Shaping a minibinder for a bacterial antitermination protein

A helical surface that mixes charged side chains with exposed hydrophobic ones poses a chemical problem: a binder must cover the greasy parts while leaving the charges water or a partner. Here the target is a bacterial antitermination protein, and the binder has 73 residues in three helices.

Target sequence: MQMNNARELLSSRTGPKTMSFDGSAGGPSTQEIVAALAYVPHGLGHELLQALWWPESGQRRREQLRQAVVGLVAPEFTRQMHALTDARTEFGIAKASMGWCGGTTTDVQRRELRRAEQALEDARAAAWPNNTMEQLGVLARAVINEMAGACECSRCGGKKVLLDPSIAGIVNCDSCGGSGFDPLSGRKRATAIGADWSAYSRFWRPVYEWMLFNFRASEARAARQFRKALTQAA

Starting binder: DFEELYDLFQAGAGSDQRETAEEILKYVRRLIQKLRDFMENNPDASGDVRRRNRRQLRQYERLERLAERFLAQ

Here is the predicted structure of the unmutated complex.
């Protein structure tokens, strides 16, 4: 994965690299940009690339972006809901097996009930809020706004890792958690999605962080494909 | 649909076990038939959907057998 390419995109958004795309400074023409975008496969990365790099064009493509976000999130939400249903059913079967045995329960039945109960608690803890799909527009907007305003991590300079002389090796940057970007505070993220701090930290943080990670991965892949298309003549 | 089955399990914790088993048996037989109908009507479903449906069908069939054995006592 080329987080260095995503860092280059972020650098152009966070630092003054005055590069004209009207053709005056030898940058790519509008026609070259459109042609290079045609090589980027349809999907979330394509729509994020347009929304973040050319916001005016992204405004006209809001529905395509929305559909791409649904396409990413809905399968994961569905997987979680199915896992929760499966766990509930197994717990119910384990309980019925003990309640309908006619008297003496076995050690095997008790172990299976404890295992099913733990699996249900694990599935509940992993599940996103039931109204995640209803809140998806607000969540996606907040995540995209963080991406648009993101700065390179000041500790690692976007490299995601630090050189640790004490072990003569490389460790993950603890300031950004390996993302390469300075994160927004949880309070700012809560405000951006219209939630108080308690609701964010208890319910929405896993969703927000999952979306941010996947959106960044998708944009980085699209950016790499776009740059490759621009440099093909070289 | 799955919420109703879960609610039946919870309600049974404090009620007549035979009456609860009869209600669960009726409901789970309907779910089994719905799953079989879905699989028959959607033969082109993805491998993941087919595996999930088969797993779910096996779960309900286990529950059906448990209820039938209990009610036969």

All structures and binding effects here are computed, not measured. Each candidate makes swaps in the parent, the best binder so far.

1. Glutamate 3 to arginine, phenylalanine 9 to isoleucine and phenylalanine 70 to tyrosine alter a salt bridge to target Arg88 and packing on Gly92 and Trp100, respectively. What happens to predicted affinity? It falls sharply. No reliable pose emerges; Arg3 may repel Arg88, though any swap could contribute.

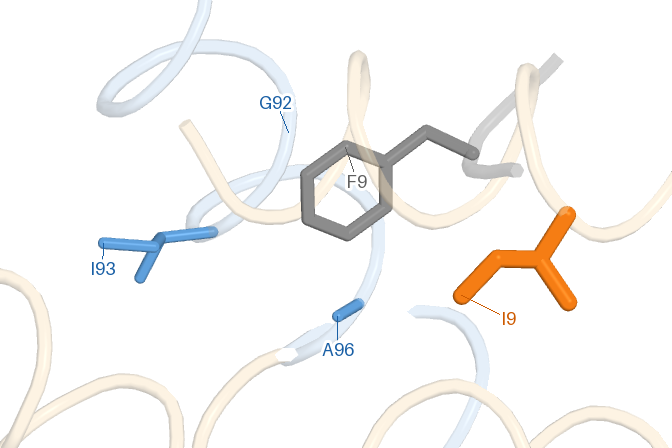
Phenylalanine 9 to isoleucine, overlaid near target Gly92, Ile93 and Ala96, with old side chain gray, new orange and target blue. Each close-up shows one of several predicted models, with close polar atoms joined by dashes; the text follows the consensus of the predictions, so the two can differ.

2. Phenylalanine 2 to tyrosine, alanine 21 to glutamine and arginine 55 to lysine change residues touching target Thr85, Trp100 and Asp86. Is stronger binding predicted? No, much weaker. The binder's placement becomes uncertain, perhaps because glutamine crowds Trp100.

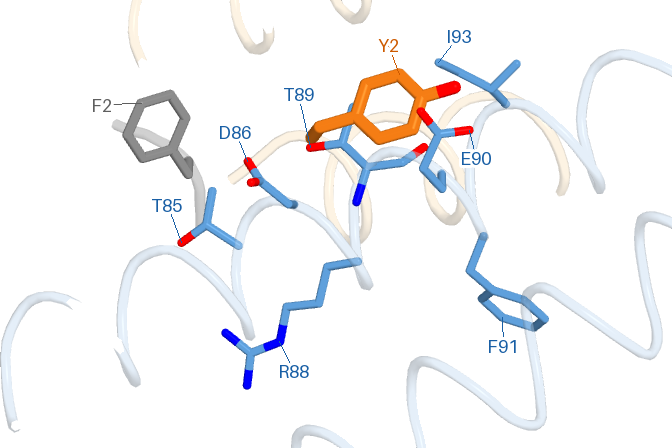
Phenylalanine 2 to tyrosine, overlaid near target Thr85 and Thr89.

3. Arginine 52 to aspartate replaces a hydrogen bond and packing with target His82; glutamine 73 to glutamate changes a residue grazing Trp100 and Gly102. Is modelled binding tighter, looser or the same? Looser. Glu73 has no lasting contact, and Asp52 only brushes His82, possibly repelled by target Asp86.

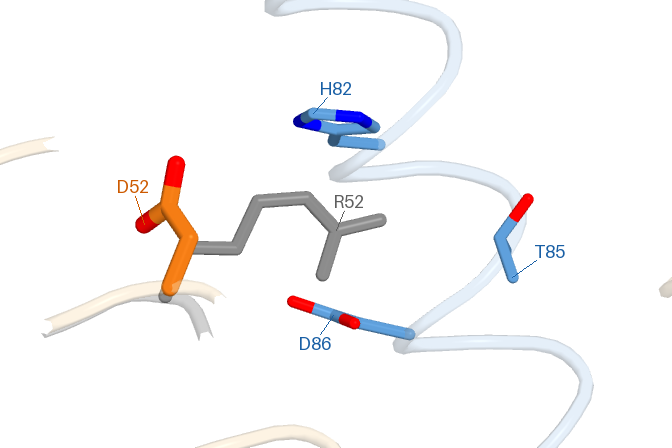
Arginine 52 to aspartate, with target His82, Thr85 and Asp86.

4. Glutamate 22 to arginine changes a residue without lasting target contact, and arginine 52 to histidine changes the partner of target His82. Is binding predicted to drop? No, it rises, and this candidate becomes the parent. Arg22 makes no lasting contact, while His52 packs on His82 without the hydrogen bond. Two rings may fit well together, but neither swap is tested alone.

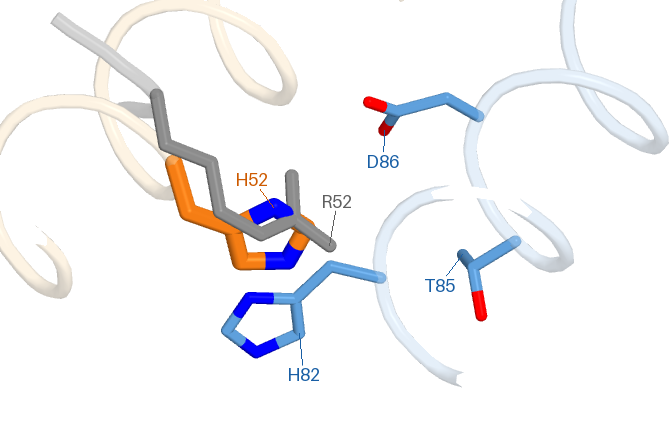
Arginine 52 to histidine, with target His82, Thr85 and Asp86.

5. Tyrosine 6 packs on target Arg88 and hydrogen-bonds to Arg124, arginine 55 pairs with Asp86, and alanine 67 touches Trp100. What do swaps to phenylalanine, histidine and glycine, respectively, do to computed affinity? They lower it greatly, leaving no dependable pose. Histidine probably cannot keep the salt bridge, and glycine may loosen the helix.

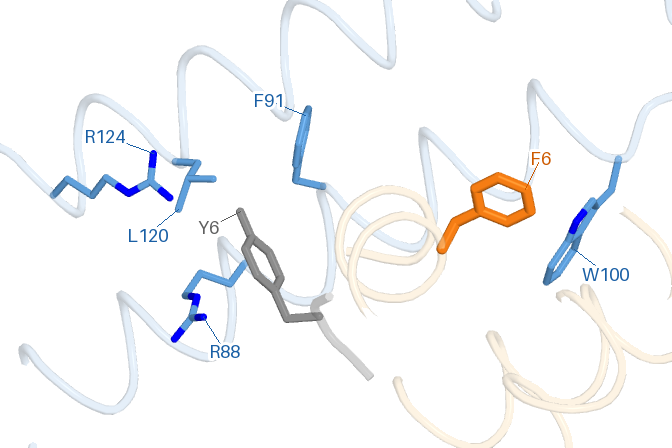
Tyrosine 6 to phenylalanine, overlaid near target Arg88 and Arg124.

6. Tyrosine 6 to phenylalanine returns, with phenylalanine 9 to tryptophan and leucine 66 to methionine. Binder Phe9 packs on target Gly92 and makes a backbone hydrogen bond to Lys95; Leu66 touches Trp100. Does modelled binding strengthen? No, it weakens. The pose shifts: Met66 spreads over target Ile93, Ala96, Ser97 and Trp100, but Phe6 disengages and Trp9 only skims Arg88 and Thr89. Tryptophan may be too bulky here.

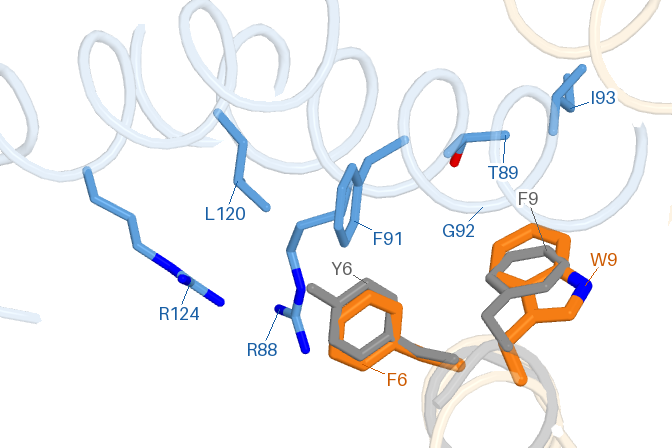
Phenylalanine 9 to tryptophan and tyrosine 6 to phenylalanine, with target Arg88, Thr89 and Gly92.

7. Alanine 21 to valine, isoleucine 24 to leucine and alanine 67 to valine all reshape contacts with target Trp100. Is the prediction tighter, looser or unchanged binding? Far looser. No convincing complex forms, suggesting little room for extra branching around that ring.

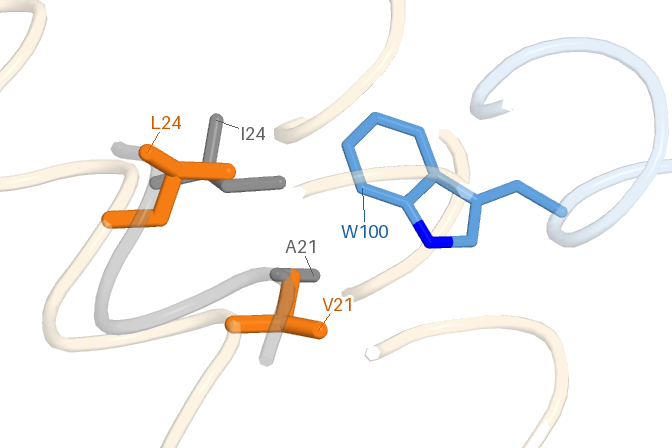
Isoleucine 24 to leucine and alanine 21 to valine, overlaid beside target Trp100.

8. Phenylalanine 9 to arginine and histidine 52 to arginine replace rings resting on target Gly92 and His82. Should predicted binding drop? Yes, steeply, with no trustworthy pose. The starting binder accommodates Arg52, so suspicion falls on Arg9, a positive charge near target Arg88 and Lys95.

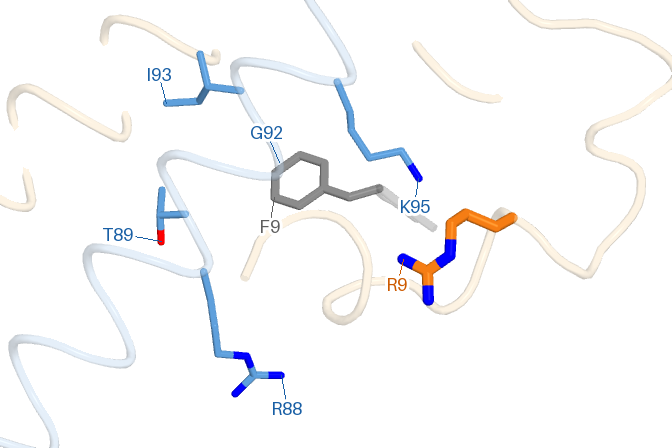
Phenylalanine 9 to arginine, overlaid near target Arg88, Gly92 and Lys95.

9. Glutamate 3 to phenylalanine and arginine 62 to methionine replace salt-bridge partners of target Arg88 and Glu90; tyrosine 6 to glycine removes the ring on Arg88. How does predicted affinity respond? It plunges. The binder finds no clear placement, plausibly because two charge pairs vanish along with packing.

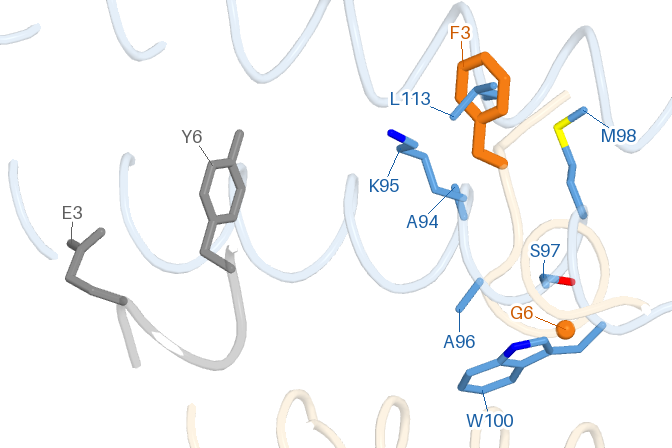
Glutamate 3 to phenylalanine and tyrosine 6 to glycine, overlaid with target Lys95, Ala96 and Trp100.

10. Tyrosine 6 to isoleucine changes the contact with target Arg88 and Arg124, while alanine 21 to glycine and leucine 66 to asparagine change two with Trp100. Is stronger binding expected? No, weaker. Ile6 moves onto target Gly92, Lys95 and Ala96, and binder Phe9 leaves Gly92. Asn66 still touches Trp100 but Gly21 lets go, so poorer hydrophobic cover may contribute.

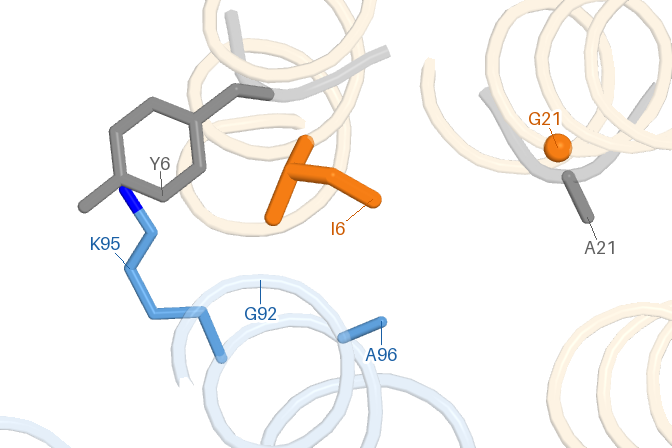
Tyrosine 6 to isoleucine and alanine 21 to glycine, with the parent overlaid on the new pose near target Gly92, Lys95 and Ala96.

11. Histidine 52 to leucine and phenylalanine 70 to glycine replace rings on target His82 and Trp100. Is computed binding tighter, looser or level? Looser. Leu52 still packs on His82, whereas Gly70 hardly reaches Trp100, making the lost phenyl ring the likelier cause.

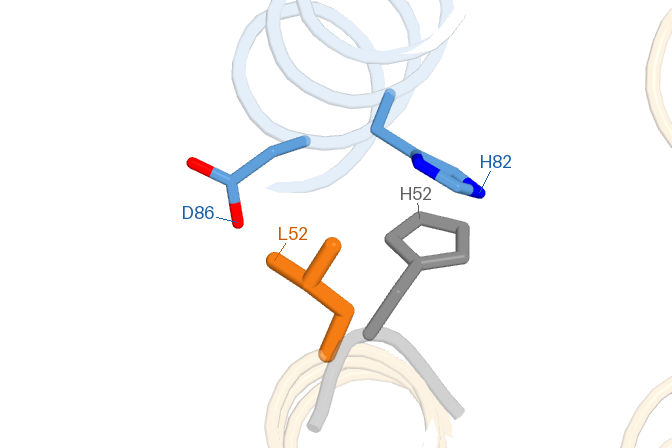
Histidine 52 to leucine, with target His82 and Asp86.

12. Tyrosine 6 to histidine changes the partner of target Arg88 and Arg124. Glutamine 10 to aspartate and glutamine 17 to proline change light contacts, with Lys95 and with Gly99 and Trp100. Is binding predicted to fall? No, it rises, giving a new parent. His6 packs on Arg88 and Thr89 without the Arg124 bond, and binder Phe9 gains target Ala96. Asp10 and Pro17 remain peripheral. Closer packing may help, but no swap earns sole credit.

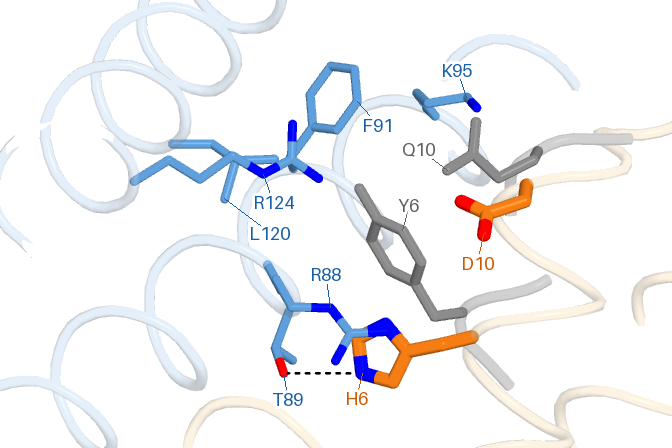
Tyrosine 6 to histidine and glutamine 10 to aspartate, with target Arg88, Thr89 and Lys95.

13. Leucine 63 to asparagine and leucine 66 to glycine change residues on target Trp100, with Leu63 also touching Ile93. What becomes of modelled affinity? It drops heavily. No credible pose remains, probably because this hydrophobic patch loses its cover.

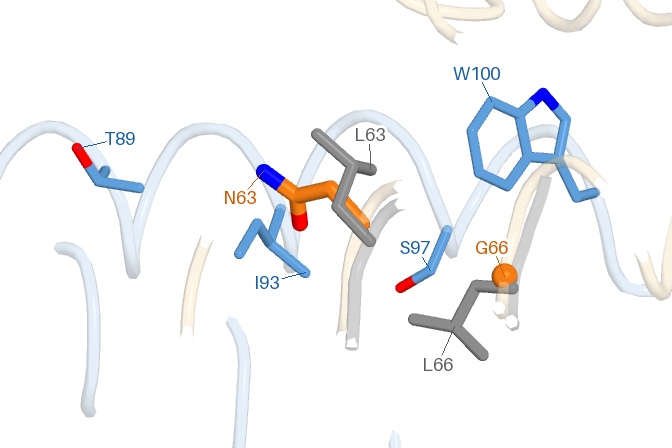
Leucine 63 to asparagine and leucine 66 to glycine, overlaid near target Ile93 and Trp100.

14. Phenylalanine 2 to glutamate and tyrosine 60 to tryptophan replace rings on target Thr85 and Thr89. Does predicted binding strengthen? No, it roughly matches the parent, which stays. Glu2 grazes both threonines and Trp60 holds Thr89. A new salt bridge from binder Asp10 to target Lys95 may help offset lost packing.

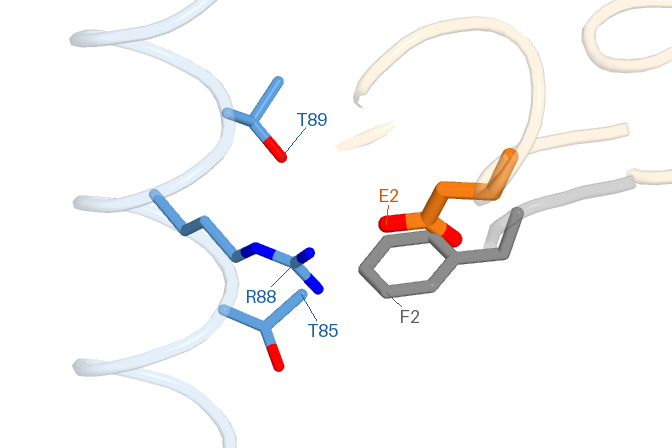
Phenylalanine 2 to glutamate, with target Thr85, Arg88 and Thr89.

15. Phenylalanine 9 to glutamine changes the ring on target Gly92 and Ala96; glutamine 59 to leucine replaces hydrogen bonds to Glu90 and the Asp86 backbone. Tighter, looser or the same, by prediction? Looser. Gln9 hydrogen-bonds to the Gly92 backbone but loses Ala96. Leu59 packs on Thr89, Glu90 and Ile93, while binder Arg62 loses its salt bridge, so leaving Glu90 unpartnered may be costly.

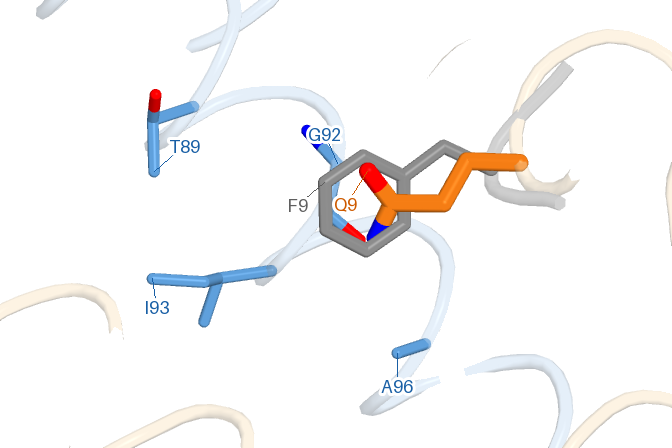
Phenylalanine 9 to glutamine, with target Gly92 and Ala96.

The best design is candidate 12, carrying His6, Asp10, Pro17, Arg22 and His52, with predicted binding far stronger than the start's.

Final binder: DFEELHDLFDAGAGSDPRETAREILKYVRRLIQKLRDFMENNPDASGDVRRHNRRQLRQYERLERLAERFLAQ

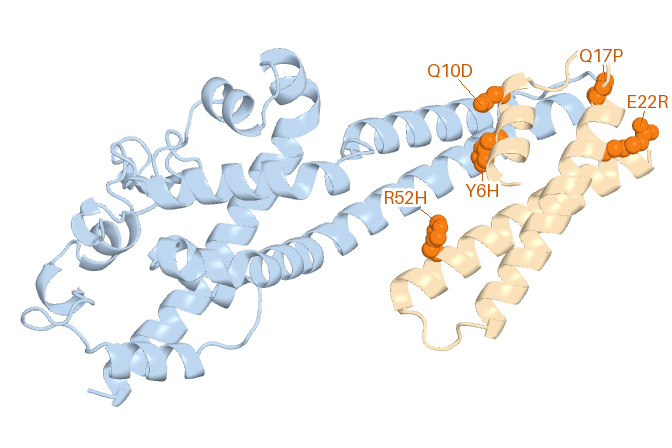
The final complex, target pale blue and binder pale orange, with changed side chains as orange spheres.

Although grouped swaps blur individual effects, the predictions favor enclosing target Trp100 with small binder alanines at 21 and 67 and hydrophobic Ile24, Leu63, Leu66 and Phe70. They favor phenylalanine at binder position 9 over target Gly92 and Ala96, and histidines at 6 and 52 against Arg88 and His82. Target Asp86 and Glu90 appear to want polar partners, supplied by binder Arg55, Gln59 and Arg62. Binder positions 2 and 60 seem more forgiving. The predictions discourage crowding or uncovering Trp100, removing salt bridges, and placing like charges face to face.